A nanobody against a short-chain dehydrogenase

The target was a short-chain dehydrogenase from the Terrabacteria group.

Target sequence: MQLTGSSALITGSTSGIGRAIAEAYGREGAHVLVAGRDADRAQQVVDTITDAGGRATALIADLATAQGVTHLLDAARPHGPVDILVNNAGSYPFMSTLDTDEFTFDATMHLNVRVPFLLTAAIAPAMAQRGRGRVINISSIAAHLGGATWPLYGASKAALEHLTKSWAAEFGSAGVNVNAIAPGPTRTPGTAPMGTTLDDFTSTFPAGRPGTPEEVAGAAVYLAGPQASFLHGTTIVIDGGRLATV

Starting nanobody, numbered sequentially along the chain: QVQLQESGGGLVQAGGSLRLSCAASGRTIADFNMGWFRQAPGKEREFVAAILNLLGVTYDADSVKGRFAISRDNAKNTVYLQMNSLKPEDTAVYYCAAVDPDDAVTTESEYLYWGQGTQVTVSS

The predicted pose of the binder on its target:
């Protein structure tokens, strides 16, 4: 168990990649603070972790709201210091520049950039005072490739990757490791209606398939664990070889 | 919080058409997969159609395939259901709903936010 004695706050951990990270951290002995906007779904993740012998607590907040960060931090405070922060909650608007209105722009930048910024600002200084901590930002390969349907989304994740570098410089000497993970196409129950489209798209990758949330969670375990202490400000790309080859 | 408001229901003769609208507020529909469900009197609520956040991929229940088309207008934060060749068996309250992109779109219990519904009545 790599994370025994650590407390981990994972935003957006009731589904998809965030849920897979939460479950993986629970298996590694962390106390998992499962954050989401829906109490029933958060409790299902908590039950999964505790049924497997782990420890978890549900924290309910809607990070899309103006007070969502404050509500989450207040809910987390009784459960002690946070040793691992995973910034995973996000907005995923796949739309052209022409189709993007100011509301969508603001909502995307809020969830993908402002929320991680405010949570890190509230949590990382205390990590630095204790001389240890992990901040893990969930980005996307969309930050590394331009595409006609993800200018806003890609820009928001590129901003988060820049913050990762800046936070490594700001907090690294105090024993806080700040890094990012950039997943590629990932299969979930929500992608089922695509039929063979996702498989066809990813068939040309070296891996020949989409990834799984559990494969992304493996990197999140590594980055939170004791063997990642020399990693500062980097992004681990987990994309089946999409970025690395033609 | 996402709030969903359906409109466009009404009475229509068999073979006719209606377009339902679902206006969202609080969050952009781009954050979700969006779905339509319907509930006929005395029946369980059933899946009708969904549109994915990713690439706008659509999926229709077999019972409406070829007759109904889901779409969205991002500028208006609105999802539509175009219903053509309506049959009396399409009579139901139609609900708009939002689900996280990672979760199954055909499973009612996965959906987080629901509209209040709009009545569609198809007469002979």
């Amino acid at each position: 168990m790599q994370l025994t004695g650590s407390s981990a706050l994972i935003t957006g951990s009731t589904s998809g990649i965030g849920r897979a990270i939460a479950e993986a951290y629970g298996r590694e002995g962390a106390h998992v603070l499962v954050a989401g906007r829906d109490a029933d779904r958060a409790q299902q993740v908590v039950d999964t972790i505790t049924d497997a012998g782990g420890r978890a607590t549900a924290l309910i907040a809607d990070l899309a709201t103006a007070q969502g960060v404050t509500h989450l931090l207040d809910a987390a405070r009784p459960h002690g210091p946070v040793d691992i922060l995973v910034n995973n909650a996000g907005s995923y608007p796949f739309m052209s520049t022409l189709d993007t209105d100011e509301f969508t722009f603001d909502a995307t930048m809020h969830l993908n950039v402002r929320v991680p910024f405010l949570l890190t600002a509230a949590i990382a200084p205390a990590m630095a005072q204790r001389g240890r901590g992990r901040v893990i930002n969930i980005s996307s390969i969309a930050a590394h490739l331009g595409g006609a349907t993800w200018p806003l989304y890609g820009a928001s994740k590129a901003a988060l990757e820049h913050l990762t570098k800046s936070w490594a410089a700001e907090f690294g000497s105090a024993g806080v490791n700040v890094n990012a993970i950039a997943p590629g196409p990932t299969r979930t129950p929500g992608t089922a209606p695509m039929g063979t489209t996702l498989d066809d798209f990813t068939s040309t990758f070296p891996a020949g398939r989409p990834g799984t949330p559990e494969e992304v969670a493996g990197a999140a375990v590594y980055l939170a664990g004791p063997q990642a202490s020399f990693l500062h400000g980097t992004t681990i790309v987990i994309d089946g070889g999409r970025l690395a080859t033609v | 919080q996402v709030q969903l408001q359906e409109s466009g229901g009404g009475l229509v003769q068999a073979g006719g058409s209606l377009r339902l609208s679902c206006a969202a507020s609080g969050r952009t529909i781009a954050d979700f997969n969006m779905g339509w469900f319907r509930q006929a009197p005395g029946k369980e609520r059933e899946f009708v159609a969904a549109i994915l956040n990713l690439l706008g991929v659509t999926y229709d229940a077999d019972s409406v395939k070829g007759r109904f088309a889901i779409s969205r207008d991002n500028a208006k934060n609105t999802v539509y259901l175009q219903m053509n060749s309506l049959k009396p068996e399409d009579t139901a309250v139609y609900y708009c709903a939002a689900v996280d992109p990672d979760d199954a779109v055909t499973t009612e219990s996965e959906y987080l936010y629901w509209g209040q519904g709009t009545q569609v009545t198809v007469s002979s």

All structures and effects on binding described here are computed predictions, and none was measured.

The first design carried V105P, in the binder's CDR3, where the valine had rested against the target's P193. Versus the starting sequence, this variant was probably the stronger binder. The proline kept that contact and also reached the target's G190. Nearby, binder A104 met target P189, and binder N33 formed a hydrogen bond to the backbone of G190. Proline restricts its own backbone, so it may have held the loop in a shape suited to this stretch of the target. V105P was carried forward as the running best.

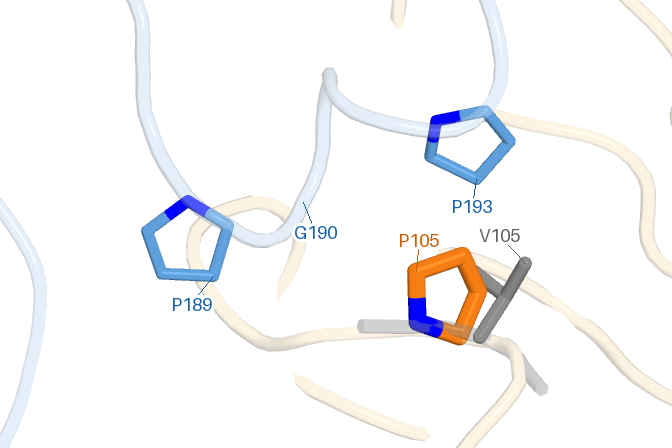
V105P beside target P189, G190 and P193, with the old side chain in gray, the new one in orange and the target's residues in blue. Here and below, any dashes link polar atoms that lie close in one sampled model; the text follows the consensus of the predictions, so the two can differ.

The next design combined L54A in CDR2 with L112R in CDR3. The two leucines had touched the target's M194 and D38, respectively. With these edits in place, the binder was predicted to underperform the running best by a wide margin. It could not be placed reliably on the target, so there were no new contacts to interpret. Alanine may have left M194 poorly covered, or arginine may have been repelled by the target's R37 and R41, despite the acidic D38 nearby. Neither edit was kept.

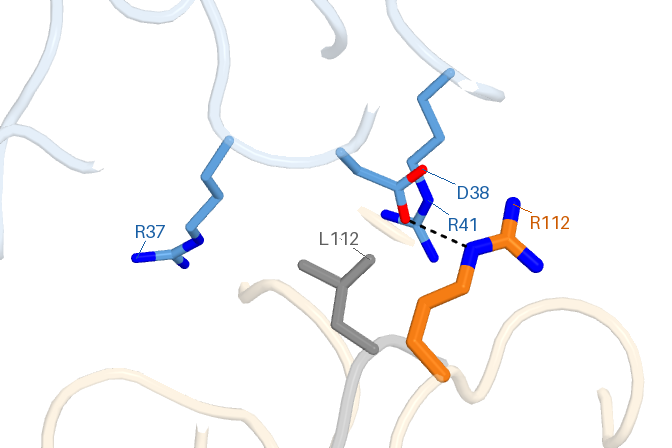
L112R with target R37, D38 and R41.

T28L/N53I/D100Y changed a residue in each CDR. The binder's T28 had lain against target T104, its N53 had hydrogen-bonded to the backbone of target Y92, and its D100 had formed a salt bridge with target R37. The variant was dropped, as it was expected to bind far worse. No dependable bound arrangement emerged. Isoleucine has no side-chain group for hydrogen bonding and tyrosine has no charge, so the loss of those polar pairings was a plausible cause, though the edits could not be judged separately.

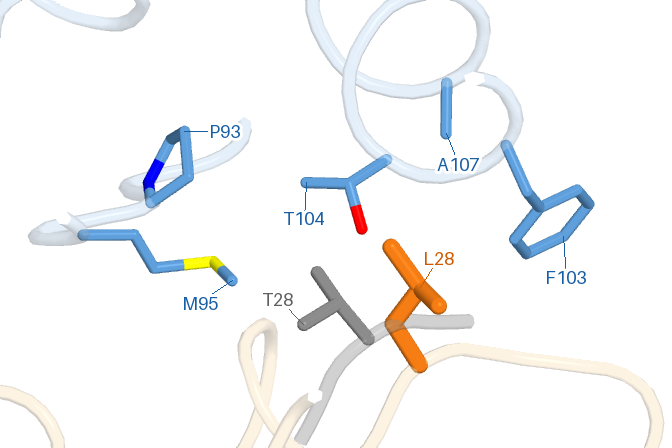
T28L among target P93, M95, F103, T104 and A107.

E110Y replaced a CDR3 glutamate that had held the target's R41 through both a salt bridge and a backbone hydrogen bond. When binding was modelled, the result was a loss relative to the running best. The tyrosine lay against R41 but made neither polar interaction, and binder D102 lost a backbone hydrogen bond to target T188. An aromatic ring can stack on arginine, but here that appeared a poor exchange for an opposite charge. The glutamate stayed.

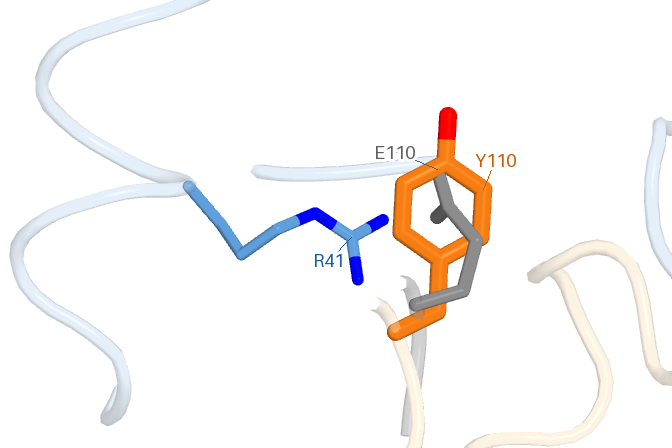
E110Y next to target R41.

L52I/E110Y paired the same replacement of R41's partner with an edit in CDR2, where the binder's L52 had contacted target M194. Versus the running best, this variant was probably much the weaker binder. Its position on the target was uncertain, and it was set aside. Since E110Y alone had cost less, L52I seemed to add to the damage. Isoleucine branches closer to the backbone than leucine and may have fitted less well, although it was not tested alone.

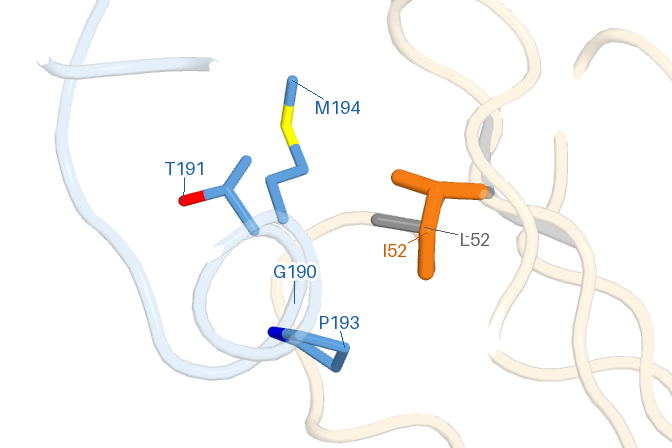
L52I near target G190, T191, P193 and M194.

D31E/N53D/P101R altered three binder residues that met the same target loop. D31 had touched the target's S91, both D31 and N53 had hydrogen-bonded to the backbone of its Y92, and P101 had leaned on Y92. With these edits in place, the binder fell far short of the running best in the prediction. It found no convincing way to sit on the target and was discarded. Glutamate is longer than aspartate, aspartate lacks asparagine's donor group, and arginine trades a compact ring for a long, charged chain. Any of these could have spoiled a close fit.

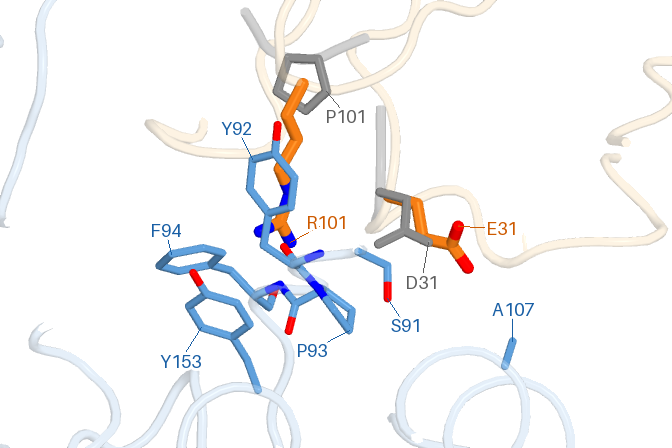
P101R and D31E, with the variant laid onto the earlier design's pose, near target S91, Y92, P93, F94, A107 and Y153.

In G26F/Y59T, the CDR1 glycine had only grazed the target's F103, while the CDR2 tyrosine had rested on its P193. The computed verdict was no gain and no loss. The phenylalanine still only brushed F103, and the threonine remained against P193. Elsewhere, binder Q1 and R27 picked up contacts with target D62 and A64, while binder N33 and A104 lost theirs with G190 and P189. These shifts may have offset one another, and the running best was unchanged.

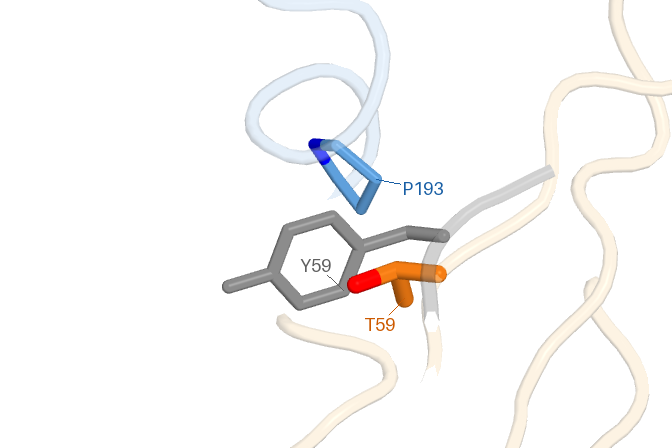
Y59T beside target P193.

F32D put an acid in CDR1, in place of a phenylalanine that had made only glancing contact with the target's R37. The modelled result was a large loss relative to the running best. No trustworthy complex was obtained, and the edit was rejected. An aspartate near an arginine might have looked attractive, and so faint an original contact did not explain the loss. The ring may instead have supported the binder's own loops.

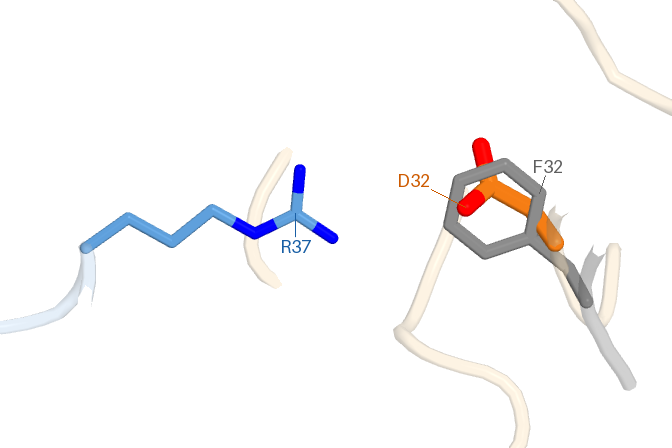
F32D near target R37.

Y59S shortened the binder tyrosine that had lain against target P193. Versus the running best, this variant was probably the weaker binder. Serine still touched P193, and binder R27 and T28 gained contacts, but the hydrogen bond from binder N33 to target G190 disappeared. That bond had also vanished in the neutral G26F/Y59T design, so it was not a sufficient explanation. Serine may have offered the proline too little nonpolar surface compared with tyrosine or threonine, although the threonine had been accompanied by another edit. Y59 was retained.

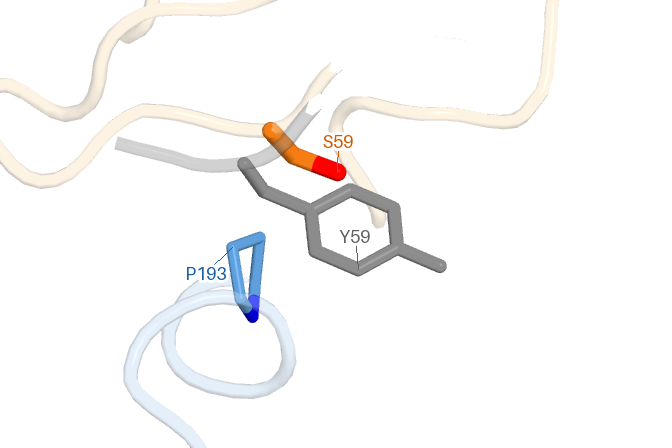
Y59S beside target P193.

N53M/D103S replaced the CDR2 asparagine bonded to the backbone of target Y92 and a CDR3 aspartate paired with target R41. With both edits in place, the binder was expected to underperform the running best severely. Its binding geometry was unresolved, and it was not kept. Methionine could not reproduce the hydrogen bond, nor serine the salt bridge. Isoleucine, aspartate and now methionine at binder position 53 had all appeared in heavily penalized designs, which suggested that the amide mattered, though each had come with other edits.

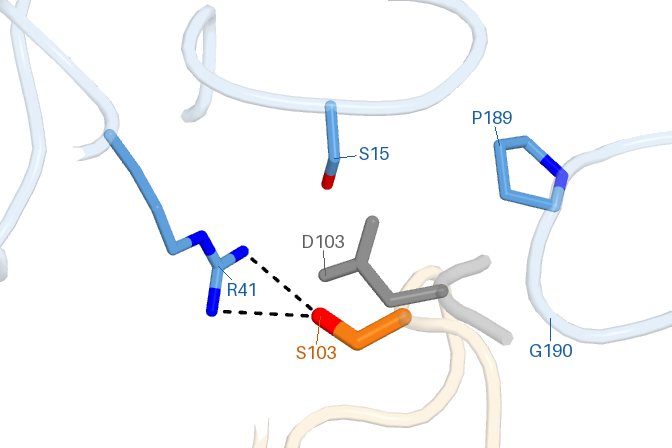
D103S with target S15, R41, P189 and G190.

R27V/I29V changed two CDR1 residues. The binder's R27 had sat close to the like-charged R37 of the target, whereas I29 had no lasting contact with the target. This variant was a keeper, predicted to bind far better. V27 lightly touched target F103, and V29 still made no regular contact. Binder T28 gained a hydrogen bond to target T104, and binder N53 and L55 settled against target F94 and M194, although a few contacts were lost, including binder A30 with target P93. Relief of charge repulsion was a likely contributor, but the smaller residue at position 29 could also have reseated the loop. Both edits joined V105P in the running best.

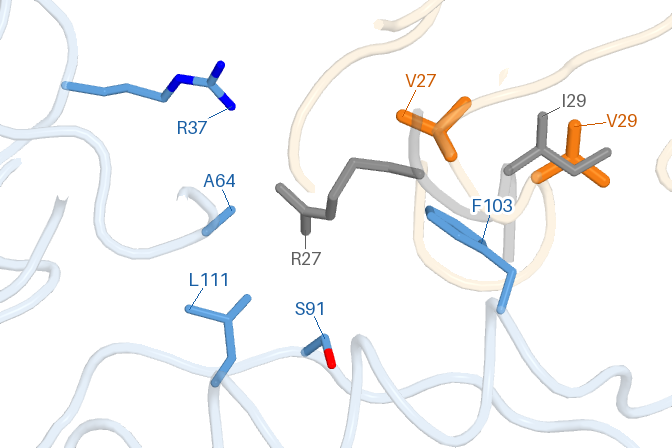
R27V and I29V, shown with target R37, A64, S91, F103 and L111.

L54F/Y113K changed a CDR2 leucine that had touched target M194 and a CDR3 tyrosine that had hydrogen-bonded to target R37. Computed binding showed a loss relative to the running best. The phenylalanine reached more widely, meeting the target's F94, M194, L198 and F201, but binder L55 lost contact with M194 and the lysine found no stable partner. Giving up a hydrogen bond and adding positive charge near R37 may have outweighed the extra packing, or the ring may have displaced its neighbor. Neither edit was carried forward.

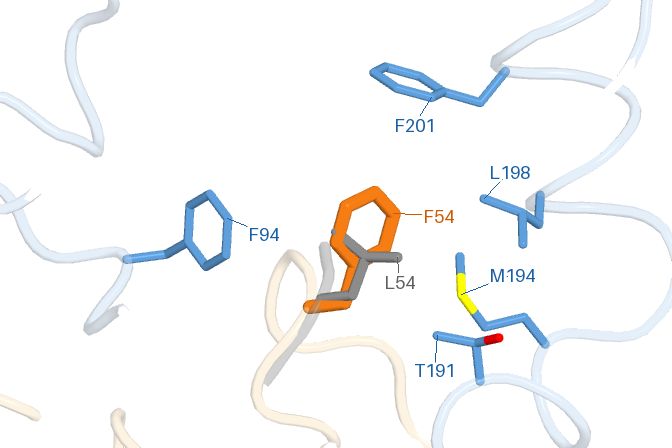
L54F among target F94, T191, M194, L198 and F201.

G26F/D31S/L55F made two edits in CDR1 and one in CDR2. The binder's G26 had scarcely reached target F103, its D31 had touched target S91 and bonded to the backbone of Y92, and its L55 had lain on target M194. Versus the running best, this variant was probably the stronger binder. F26 now pressed against F103, S31 hydrogen-bonded to S91, and F55 spread across M194, T197 and F201. Broader nonpolar contact plausibly helped, with serine preserving a polar link. No single edit could be credited, and G26F had earlier been part of a neutral design. All three entered the running best.

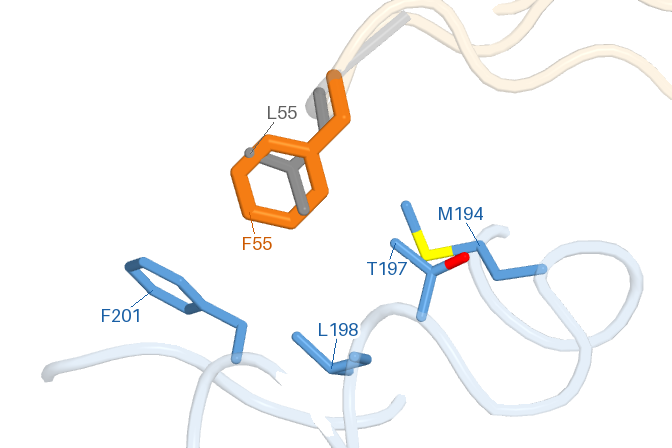
L55F with target M194, T197, L198 and F201.

L112I exchanged a CDR3 leucine, by then resting against the target's R37, for its isomer. With L112I in place, the binder was predicted to match the running best. Isoleucine made the same contact, suggesting that either uncharged, branched side chain could lie along the arginine. The leucine was left in place.

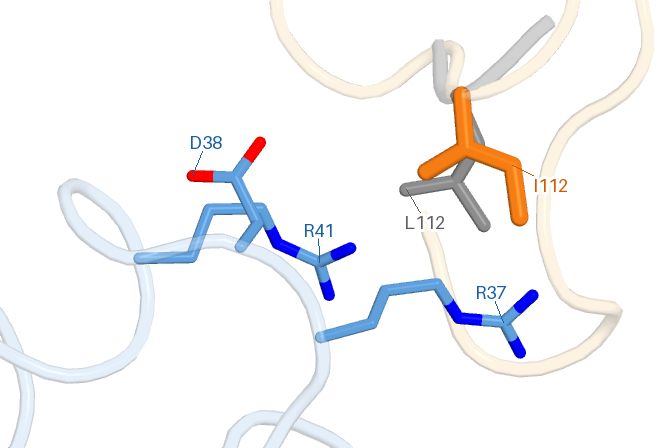
L112I near target R37, D38 and R41.

A104L enlarged a CDR3 alanine that had just skimmed the target's P189 and G190. The prediction was neither gain nor loss. Leucine made firmer contact with P189, and binder A75 came to touch target D99. The site evidently had room for a larger side chain, but the contacts did not explain why filling it brought no benefit. The edit was not adopted.

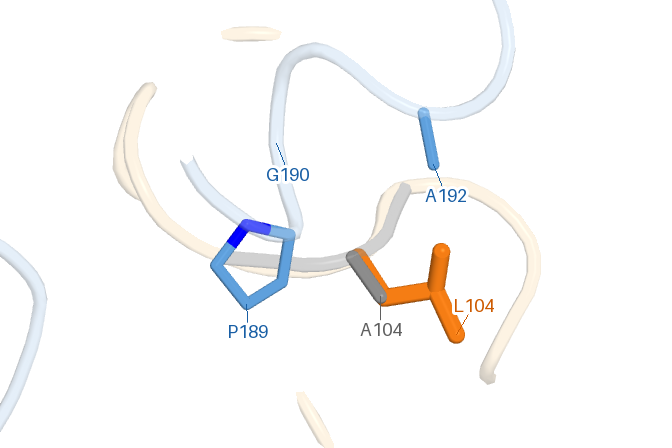
A104L beside target P189, G190 and A192.

The best design overall carried G26F/R27V/I29V/D31S/L55F/V105P. It was predicted to bind far better than the starting nanobody, with a confidently modelled interface.

Final sequence: QVQLQESGGGLVQAGGSLRLSCAASFVTVASFNMGWFRQAPGKEREFVAAILNLFGVTYDADSVKGRFAISRDNAKNTVYLQMNSLKPEDTAVYYCAAVDPDDAPTTESEYLYWGQGTQVTVSS

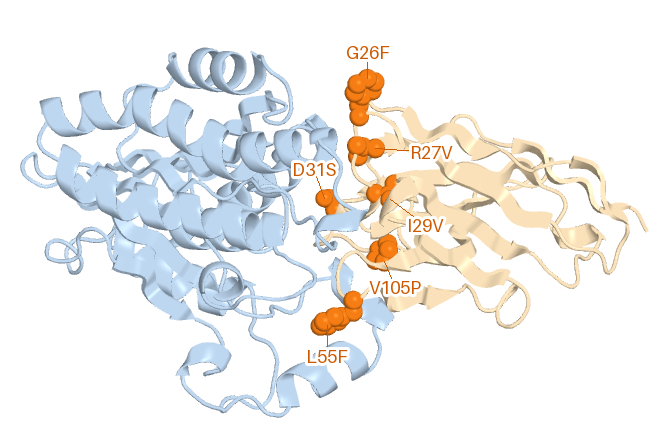
The whole final complex, with the target in pale blue, the binder in pale orange and the side chains that differ from the start as orange spheres.

Taken together, the predictions favored acidic and neutral partners for the target's R37 and R41. Binder D100, D103 and E110 supplied salt bridges, Y113 a hydrogen bond, and leucine or isoleucine at 112 a nonpolar contact. Designs that removed one of those acids or put a positive residue at 112 or 113 fared worse, mostly alongside other edits, and the largest gain included removal of the binder's R27.

Along the target's T188 to F201, the predictions favored binder D102 and N33 for backbone hydrogen bonds, proline at 105 against G190 and P193, and tyrosine rather than serine at 59. Target M194 was covered by binder L52, L54, F55 and V57, with the F55 ring extending to T197 and F201. At target S91 and Y92, the favored binder residues were a small polar S31, the amide of N53 and the compact P101, while binder F26 and T28 met target F103 and T104. The predictions argued against replacing binder F32 with an acid, despite its slight contact, and against assuming that a larger side chain would help merely because it touched more of the target.